The target is a MIP18 family-like domain-containing protein from Pentapetalae.

Target sequence: MLFGSLKQDLLVFIFLTFLNHVRDIKDPEHPYSLEELKVITEDAIEVDDNSSYVRVTFTPTVEHCSMATVIGLCLRVKLMRSLPQRYKVDIRVAPGTHATESAVNKQLNDKERVAAALENPNLVDMVDECLAPSYA

Starting nanobody, numbered sequentially along its chain: EVQLVESGGGVVQPGGSLRLSCAASGFTYNPYIMYWYRQAAGIERELIASIFEDGDTDYVDSVKGRFTISRDNSENTMYLQMNSLRAEDTGLYYCATDLFEGTSIETVWGQGTLVTVSS

Predicted complex (target, then binder):
């Protein structure tokens, strides 16, 4: 555990910076942002800047695998566009939320599977709609 | 109109095999994920297998090694090959998928096909 006034301030700044990139993404089914619905929270963002690594763990509002995939793709696309190219992005569904969570996590963290998912017009349309408010 | 129609259910002895089919119609693109659920009498439906558009699969422990899910995207058909059937596999088997409606996702269900495993 890294405790100290300077280290705590740096960790908070890093988390808030990453949270700011994703907080305004719209939930696919609700008129609220991911932060407002507690789909993402500050403590679910893990950053190792020295290794250029970020992990975001999220809790979908519903249990559908396709919904988890949409939210995860939104997070991944937004972070990949907002962060320096050196960053490795790891997106995960919160443990114990769904029988297929490992399969969804595999879909979200494999470049070829992400590319294939983004060729599905239903997923792409929802991802684009959810991301639109976060670019305004 | 989106529809799922299961077939292939029947009566089989323990240790036997059955192949279930699920014909999907009315979709304008391949469904991202398709599922097999089963429901024993007096119990809620349970997910037993799923398959993604890219062919990745997932199974619950009780059917791993005995059941195989597959899909043929060119025929819009999903299959469940069930081997080494046991009495506890008896139930109504449903195929299902996620249907995108605007900003929402809803589960679409077939009517079910009955599998009875008894001696």
């Amino acid at each position: 555990m890294l405790f100290g006034s300077l280290k705590q301030d740096l960790l908070v700044f890093i988390f808030l910076t990453f949270l700011n990139h994703v907080r305004d993404i719209k939930d696919p089914e609700h008129p609220y942002s991911l932060e407002e619905l507690k789909v993402i929270t500050e403590d679910a963002i893990e950053v190792d800047d020295n290794s250029s690594y970020v992990r975001v763990t999220f809790t979908p509002t519903v249990e559908h695998c396709s919904m988890a995939t949409v939210i995860g793709l939104c997070l991944r696309v937004k972070l990949m566009r907002s962060l320096p190219q050196r960053y490795k992005v790891d997106i995960r569904v919160a443990p114990g939320t769904h029988a297929t969570e490992s399969a969804v996590n595999k879909q979200l963290n494999d470049k070829e599977r992400v590319a294939a998912a983004l060729e599905n017009p239903n997923l792409v349309d929802m991802v684009d709609e959810c991301l639109a408010p976060s670019y305004a | 109109e989106v529809q799922l129609v299961e077939s292939g259910g029947g009566v089989v002895q323990p240790g036997g095999s059955l192949r279930l089919s699920c014909a999907a119609s009315g979709f304008t693109y391949n469904p991202y994920i398709m599922y097999w659920y089963r429901q024993a009498a007096g119990i809620e439906r349970e997910l037993i297998a799923s398959i993604f558009e890219d062919g990745d699969t997932d199974y619950v422990d009780s059917v791993k090694g005995r059941f195989t899910i597959s899909r043929d995207n060119s025929e819009n058909t999903m299959y469940l090959q069930m081997n080494s059937l046991r009495a506890e596999d008896t139930g109504l088997y449903y195929c299902a998928t996620d249907l995108f409606e605007g900003t929402s996702i809803e589960t679409v269900w077939g009517q079910g096909t009955l599998v009875t495993v008894s001696s």

Every complex described here is a computed model, and every binding outcome is predicted from such models rather than measured.

## Variant 1: F100Y

Binder Phe100, in CDR3, rests against target Ser66, Asn122, Leu123 and Met126, and F100Y adds a hydroxyl to its ring. The variant is predicted to bind far more weakly than the starting design and has no reliable pose. The hydroxyl may be hard to accommodate in this particular background, but no contacts are available to check that. The starting design remains the running best.

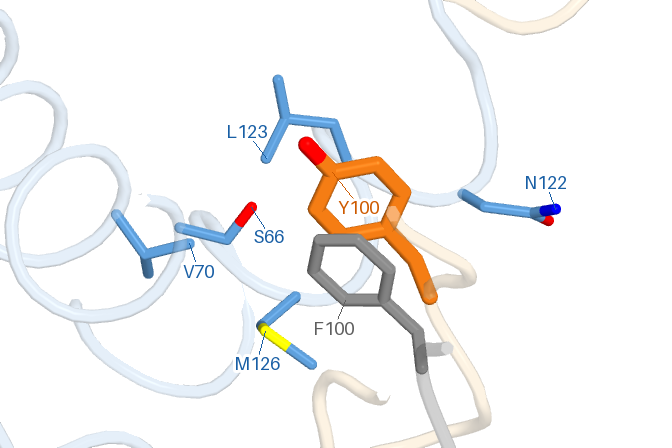
F100Y, with the old side chain in gray, the new one in orange, and target Ser66, Val70, Asn122, Leu123 and Met126 in blue. The close-ups each come from a single predicted structure, whose polar contacts are dashed; some don't hold up in repeat predictions, and the text doesn't count them.

## Variant 2: D58L

D58L puts a hydrophobic side chain in place of the binder's CDR2 Asp58, which lies against target Ala103. The replacement is predicted to diminish binding sharply and is dropped. The binder's placement becomes uncertain, leaving the cause unexplained.

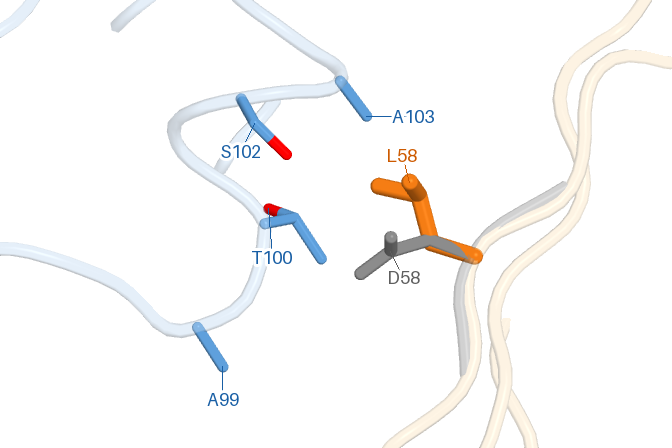
D58L overlaid on the earlier design's pose, beside target Ala99, Thr100, Ser102 and Ala103.

## Variant 3: T103R

Binder Thr103 only grazes target Lys26, Pro28, Glu29, Met126 and Glu129. With T103R, the nanobody is predicted to bind more tightly.

Arg103 lies against target Glu129 and forms a salt bridge with it, while binder Asp56 gains contact with target Lys106. Reaching the acidic side chain probably outweighs the cost of a positive charge near target Lys26. This variant becomes the running best.

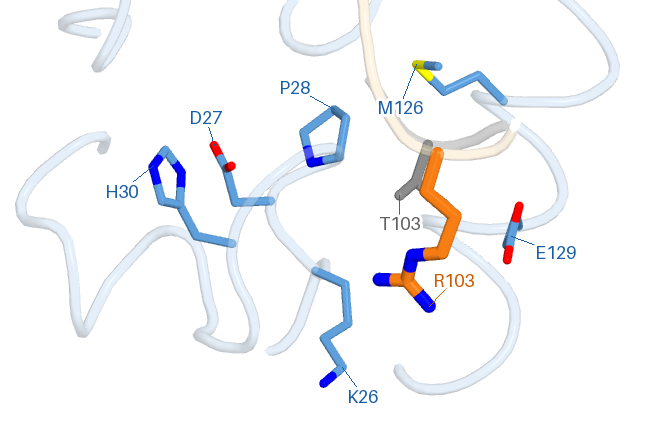
T103R among target Lys26, Pro28, Met126 and Glu129.

## Variant 4: D54L+D58I

Two CDR2 aspartates become hydrophobic: binder Asp54, which hydrogen-bonds to target Gln107, and Asp58, which in the running best touches target Ala99 and Ala103. The result is a better predicted binder, and both replacements carry forward.

Leu54 settles against target Glu112, Arg113 and Ala116, and Ile58 against target Thr100 and Ala103. Binder Arg103 adds a salt bridge to target Asp24, although binder Asn30 and Tyr32 lose hydrogen bonds to target Asn120 and Gln107, respectively. Nonpolar packing may compensate for the lost polar contacts, but neither replacement can be credited alone.

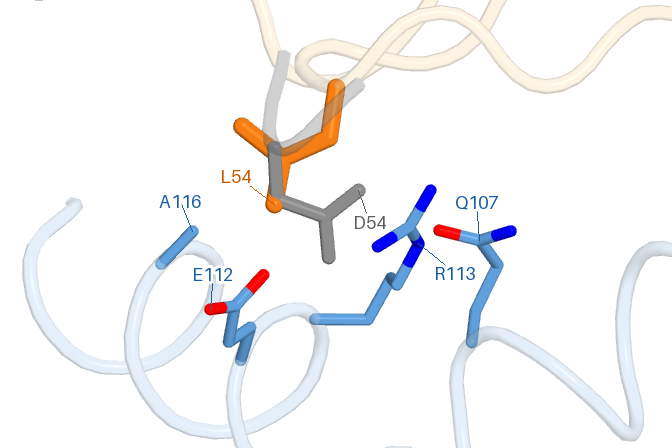
D54L with target Gln107, Glu112, Arg113 and Ala116.

## Variant 5: Y32F

Y32F removes the hydroxyl from binder Tyr32, a CDR1 residue that hydrogen-bonds to target Thr69 and touches both it and Ala117. This variant is predicted to bind much more weakly than the running best.

Phe32 still meets Thr69, but the hydrogen bond and the Ala117 contact disappear. Contacts elsewhere rearrange, with binder Tyr29 leaving target Pro121. The hydroxyl likely helps position the ring in this pose, and Tyr32 stays.

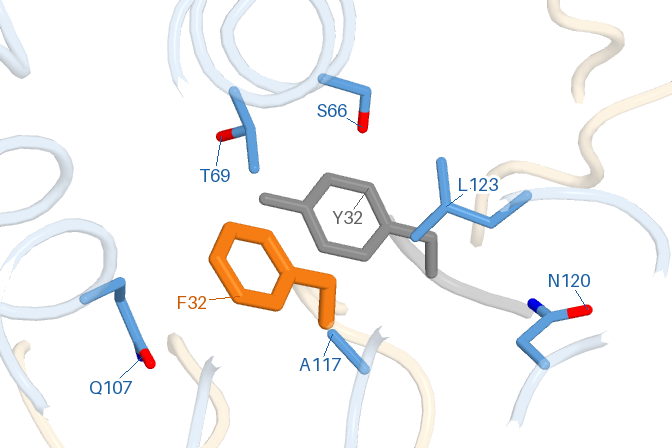
Y32F near target Thr69, Gln107, Ala117 and Leu123.

## Variant 6: I58D+R103L+S104W

Binder Ile58 contacts target Thr100 and Ala103. Binder Arg103 pairs with target Asp24 and Glu129 and shares a backbone hydrogen bond with Lys26, while binder Ser104 skims target Lys26 and Met126. Replacing all three gives a far poorer predicted binder, which is set aside.

No dependable pose emerges. Lost salt bridges, reduced nonpolar packing and the bulk of tryptophan could each contribute.

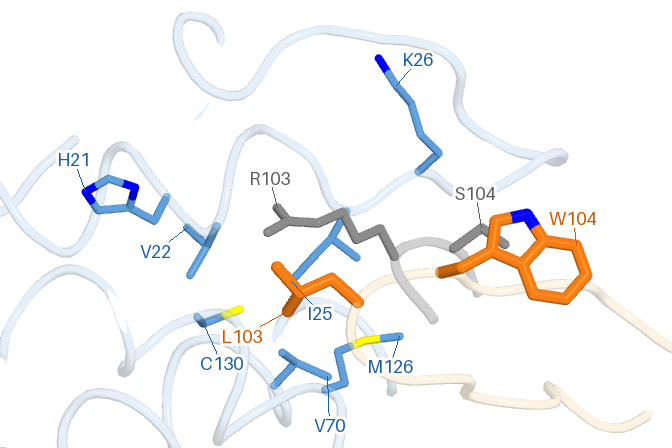
R103L+S104W overlaid on the earlier design's pose, with target Ile25, Lys26, Val70 and Met126.

## Variant 7: F52S

F52S shrinks binder Phe52, whose ring touches target Cys65, Ala103 and Gln107. It is predicted to diminish binding greatly, and the complex cannot be modelled with confidence. A small polar serine presumably cannot cover the surface that the ring occupies. Phe52 is kept.

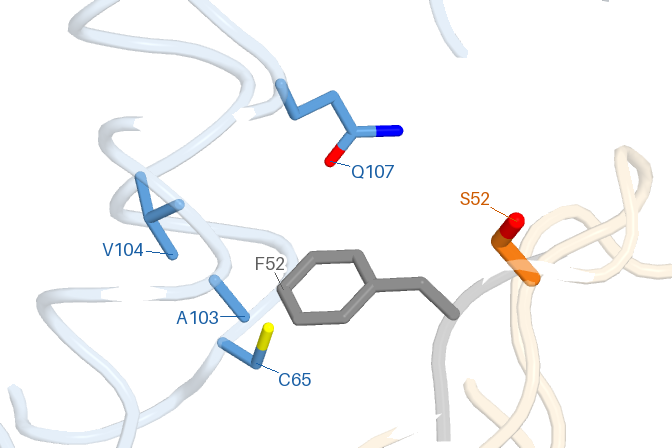
F52S beside target Cys65, Ala103, Val104 and Gln107.

## Variant 8: F52V+D98E+S104Y

Here binder Phe52, on target Cys65, Ala103 and Gln107, becomes valine. Binder Asp98, hydrogen-bonded to target Ser66, lengthens to glutamate, and Ser104, at the fringe of target Lys26 and Met126, becomes tyrosine. The combination is predicted to bind far more weakly and is not retained.

The pose shifts. Glu98 touches target His64 and hydrogen-bonds to Cys65 and Ser66, but Val52 scarcely reaches target Gln107 and Tyr104 only brushes target Glu29. Loss of the ring at binder position 52 would fit the F52S result, though the other replacements may also matter.

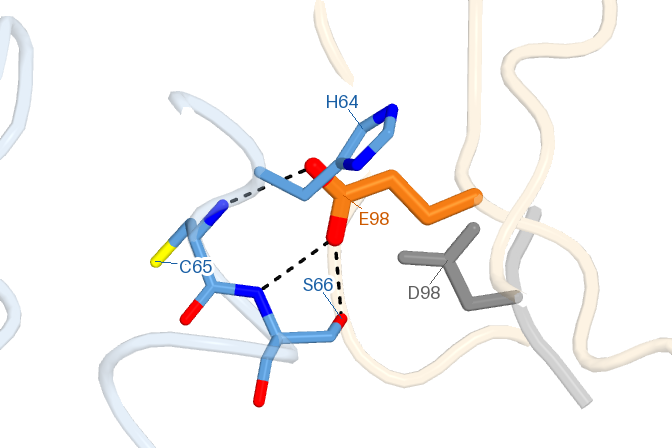
D98E with target His64, Cys65 and Ser66.

## Variant 9: I33V+F100L

Both replacements trim hydrophobic side chains. Binder Ile33 touches target Cys65, and binder Phe100 contacts target Ser66, Val70, Asn122, Leu123 and Met126. The variant is a poorer predicted binder, so the running best stands.

Val33 leaves Cys65 and only grazes Ser66. Leu100 keeps Asn122, Leu123 and Met126, adding a backbone hydrogen bond to Asn122, but loses Ser66 and Val70. The smaller side chains probably fill this region less completely. Binder Arg103 also loses its bonds to target Asp24 and Lys26.

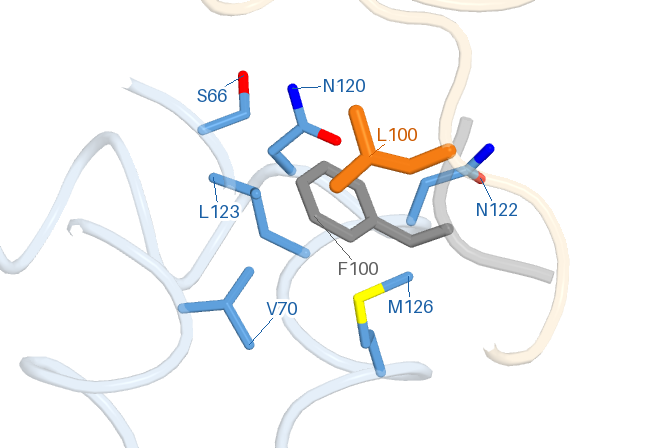
F100L among target Ser66, Val70, Asn122, Leu123 and Met126.

## Variant 10: L54W

L54W enlarges binder Leu54, which lies along target Glu112, Arg113 and Ala116. The nanobody is now predicted to bind much more weakly, with no trustworthy pose. Tryptophan may be too large to fit beside this target helix, and the replacement is dropped.

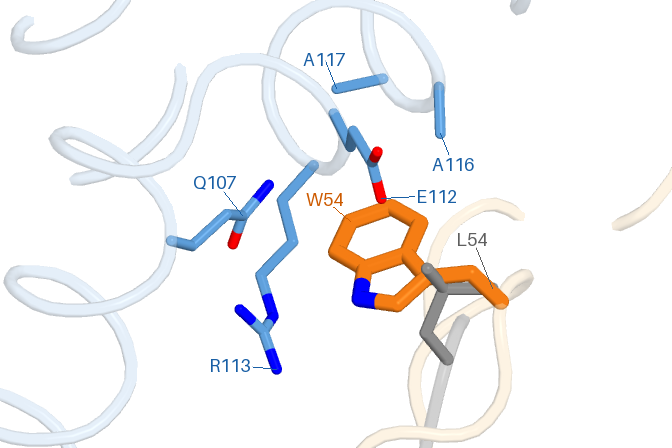
L54W next to target Glu112, Arg113, Ala116 and Ala117.

## Variant 11: Y29S+L54K+F100G

Binder Tyr29 rests on target Asn120 and Pro121, Leu54 on target Glu112, Arg113 and Ala116, and Phe100 on the target patch around Val70 and Leu123. Replacing them together is predicted to diminish binding severely, and none of the changes carries forward.

The binder has no well-defined placement. Removing two aromatic rings likely costs packing, and Lys54 might be repelled by target Arg113, but these effects cannot be separated.

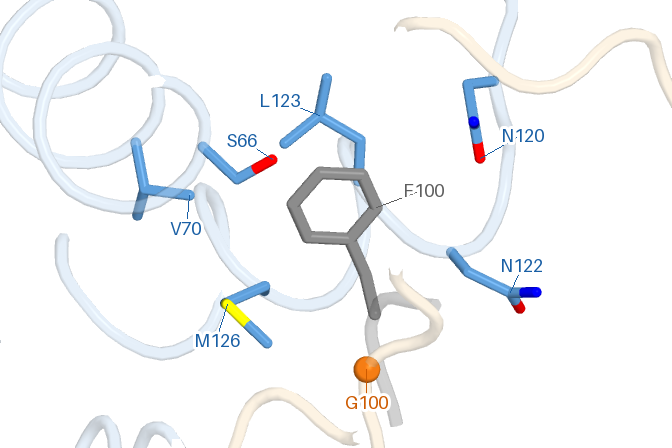
F100G overlaid on the earlier design's pose, with target Ser66, Val70, Leu123 and Met126.

## Variant 12: F52R

F52R places arginine where binder Phe52 meets target Cys65, Ala103 and Gln107. This is a far poorer predicted binder, without a credible pose. Taken with the serine and valine variants, it suggests that this uncharged patch prefers a broad nonpolar ring, for which a long charged chain is no substitute. The running best is unchanged.

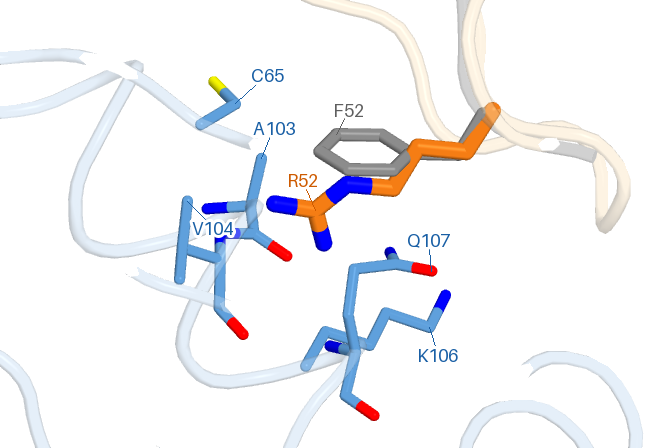
F52R near target Cys65, Ala103, Lys106 and Gln107.

## Variant 13: L54G+F100Y+G102R

L54G removes the binder side chain that touches target Glu112, Arg113 and Ala116. F100Y adds a hydroxyl to the ring contacting target Ser66, Val70, Asn122, Leu123 and Met126, and G102R extends a position that hardly reaches target Met126 and Glu129. Together they are predicted to boost binding, and the variant becomes the running best.

Tyr100 keeps the ring's contacts and hydrogen-bonds to target Ser66, Arg102 forms a salt bridge with target Glu129, and Gly54 only skims target Arg113. Binder Tyr35 gains a hydrogen bond to target His64, while binder Tyr32 loses its bond to target Thr69.

F100Y alone is strongly unfavorable in the starting design, so its effect appears to depend on the surrounding sequence. The new polar contacts may account for the gain, or glycine may let the binder settle differently. No replacement is isolated here.

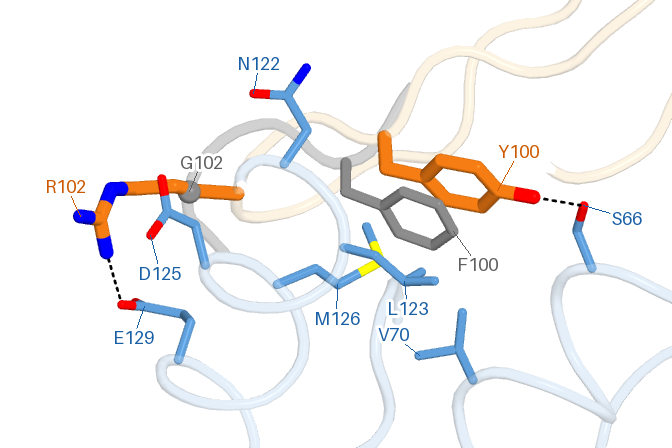
F100Y+G102R with target Ser66, Val70, Leu123, Met126 and Glu129.

## Variant 14: Y32M+Y35S+R102N

Binder Tyr32 touches target Thr69, Ala117 and Leu123. Binder Tyr35 hydrogen-bonds to target His64 and Ser66 and lies against His64 and Cys65, while binder Arg102 pairs with target Glu129. With all three replaced, the nanobody is predicted to bind more weakly, and the running best holds.

Met32 keeps Thr69 and Leu123 but not Ala117, and neither Ser35 nor Asn102 makes a lasting target contact. Both are probably too short to reach the former partners, though each replacement's share of the loss is unknown.

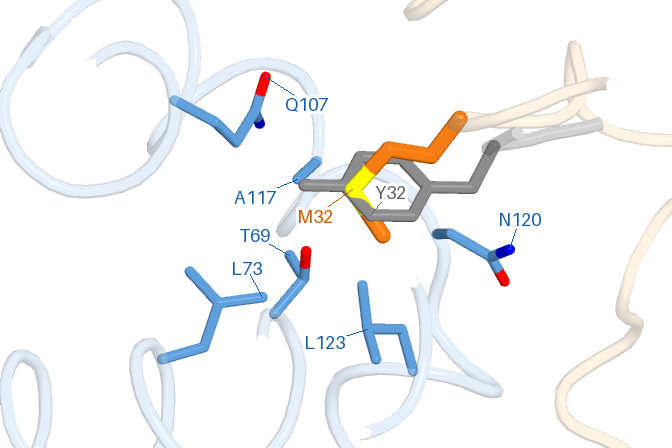
Y32M among target Thr69, Leu73, Ala117 and Leu123.

## Variant 15: I33T+D56W

Binder Ile33 contacts target Cys65 and Ser66. Binder Asp56 forms salt bridges with target Lys106 and Arg113 and a hydrogen bond with Gln107. The double replacement yields a much poorer predicted binder and is discarded.

The pose is too uncertain to read. Tryptophan cannot supply the negative charge that suits this basic patch, and threonine makes a nonpolar contact more polar, so either could be responsible.

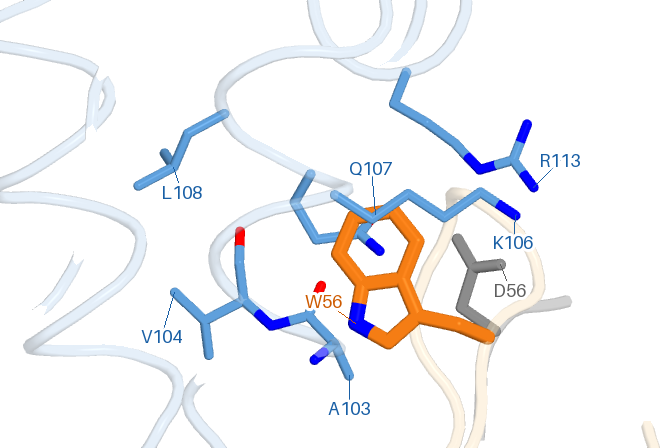
D56W overlaid on the earlier design's pose, beside target Lys106, Gln107 and Arg113.

## Variant 16: Y29W+R102A+I105T

Binder Tyr29 lies along target Glu119, Asn120 and Pro121, hydrogen-bonding to the Glu119 backbone, and binder Arg102 pairs with target Glu129. Binder Ile105 touches target Glu29, Ser66, Met67 and Met126, with a backbone hydrogen bond to Glu29. The three replacements are predicted to diminish binding greatly and are not kept.

No convincing pose results. Plausible causes include crowding by tryptophan, the missing salt bridge and poorer packing against the target methionines.

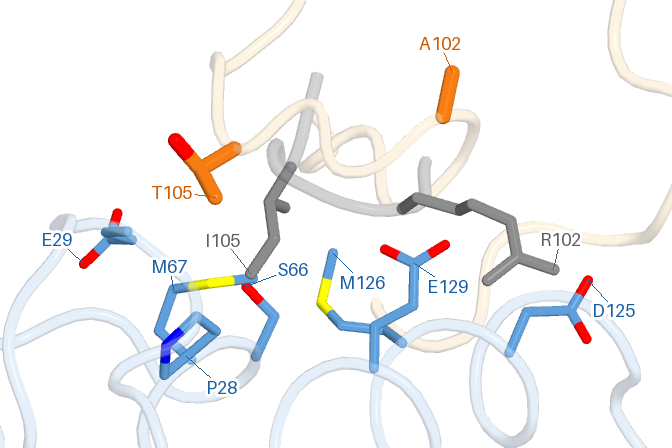
I105T+R102A with target Glu29, Ser66, Met67, Met126 and Glu129.

## Overall best and target preferences

Variant 13 is the overall best. It differs from the start by D54G+D58I+F100Y+G102R+T103R, is predicted to bind far more tightly, and has a confidently modelled interface.

Final sequence: EVQLVESGGGVVQPGGSLRLSCAASGFTYNPYIMYWYRQAAGIERELIASIFEGGDTIYVDSVKGRFTISRDNSENTMYLQMNSLRAEDTGLYYCATDLYERRSIETVWGQGTLVTVSS

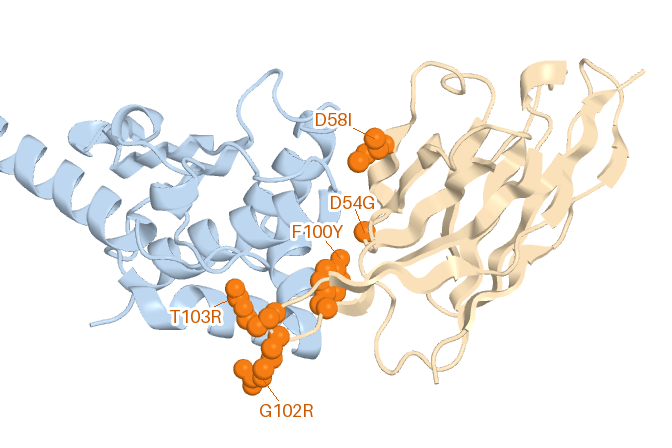
The whole final complex, with the target in pale blue, the binder in pale orange and the side chains that differ from the start as orange spheres.

The predictions favor a binder that surrounds the target's His64 to Val70 stretch with aromatic and hydrophobic side chains. Binder Phe52 and Tyr32 have the most direct support, from single replacements. Binder position 100 appears to prefer an aromatic ring spanning target Ser66, Val70, Leu123 and Met126, with tyrosine's suitability depending on context. Binder Ile33 and Ile105 add nonpolar packing, Tyr35 and Asp98 hydrogen-bond to target His64 and Ser66, and Tyr29 covers target Glu119 to Pro121, although these positions are tested only in combinations.

Around that core, the predictions favor complementary charge: binder Asp56 facing target Lys106 and Arg113, and a CDR3 arginine within reach of target Glu129. In the final model, binder Arg102 supplies that salt bridge, while Arg103 hydrogen-bonds to the backbone of target Asp27, Pro28 and His30. Isoleucine at binder position 58 and leucine or glycine at 54 appear in favored combinations.

On the binder, the predictions argue against small or charged residues at 52, loss of the tyrosine at 32, tryptophan at 54 and leucine at 58. They also disfavor combinations that shrink the core side chains or remove the charged partners of the target's acidic and basic patches.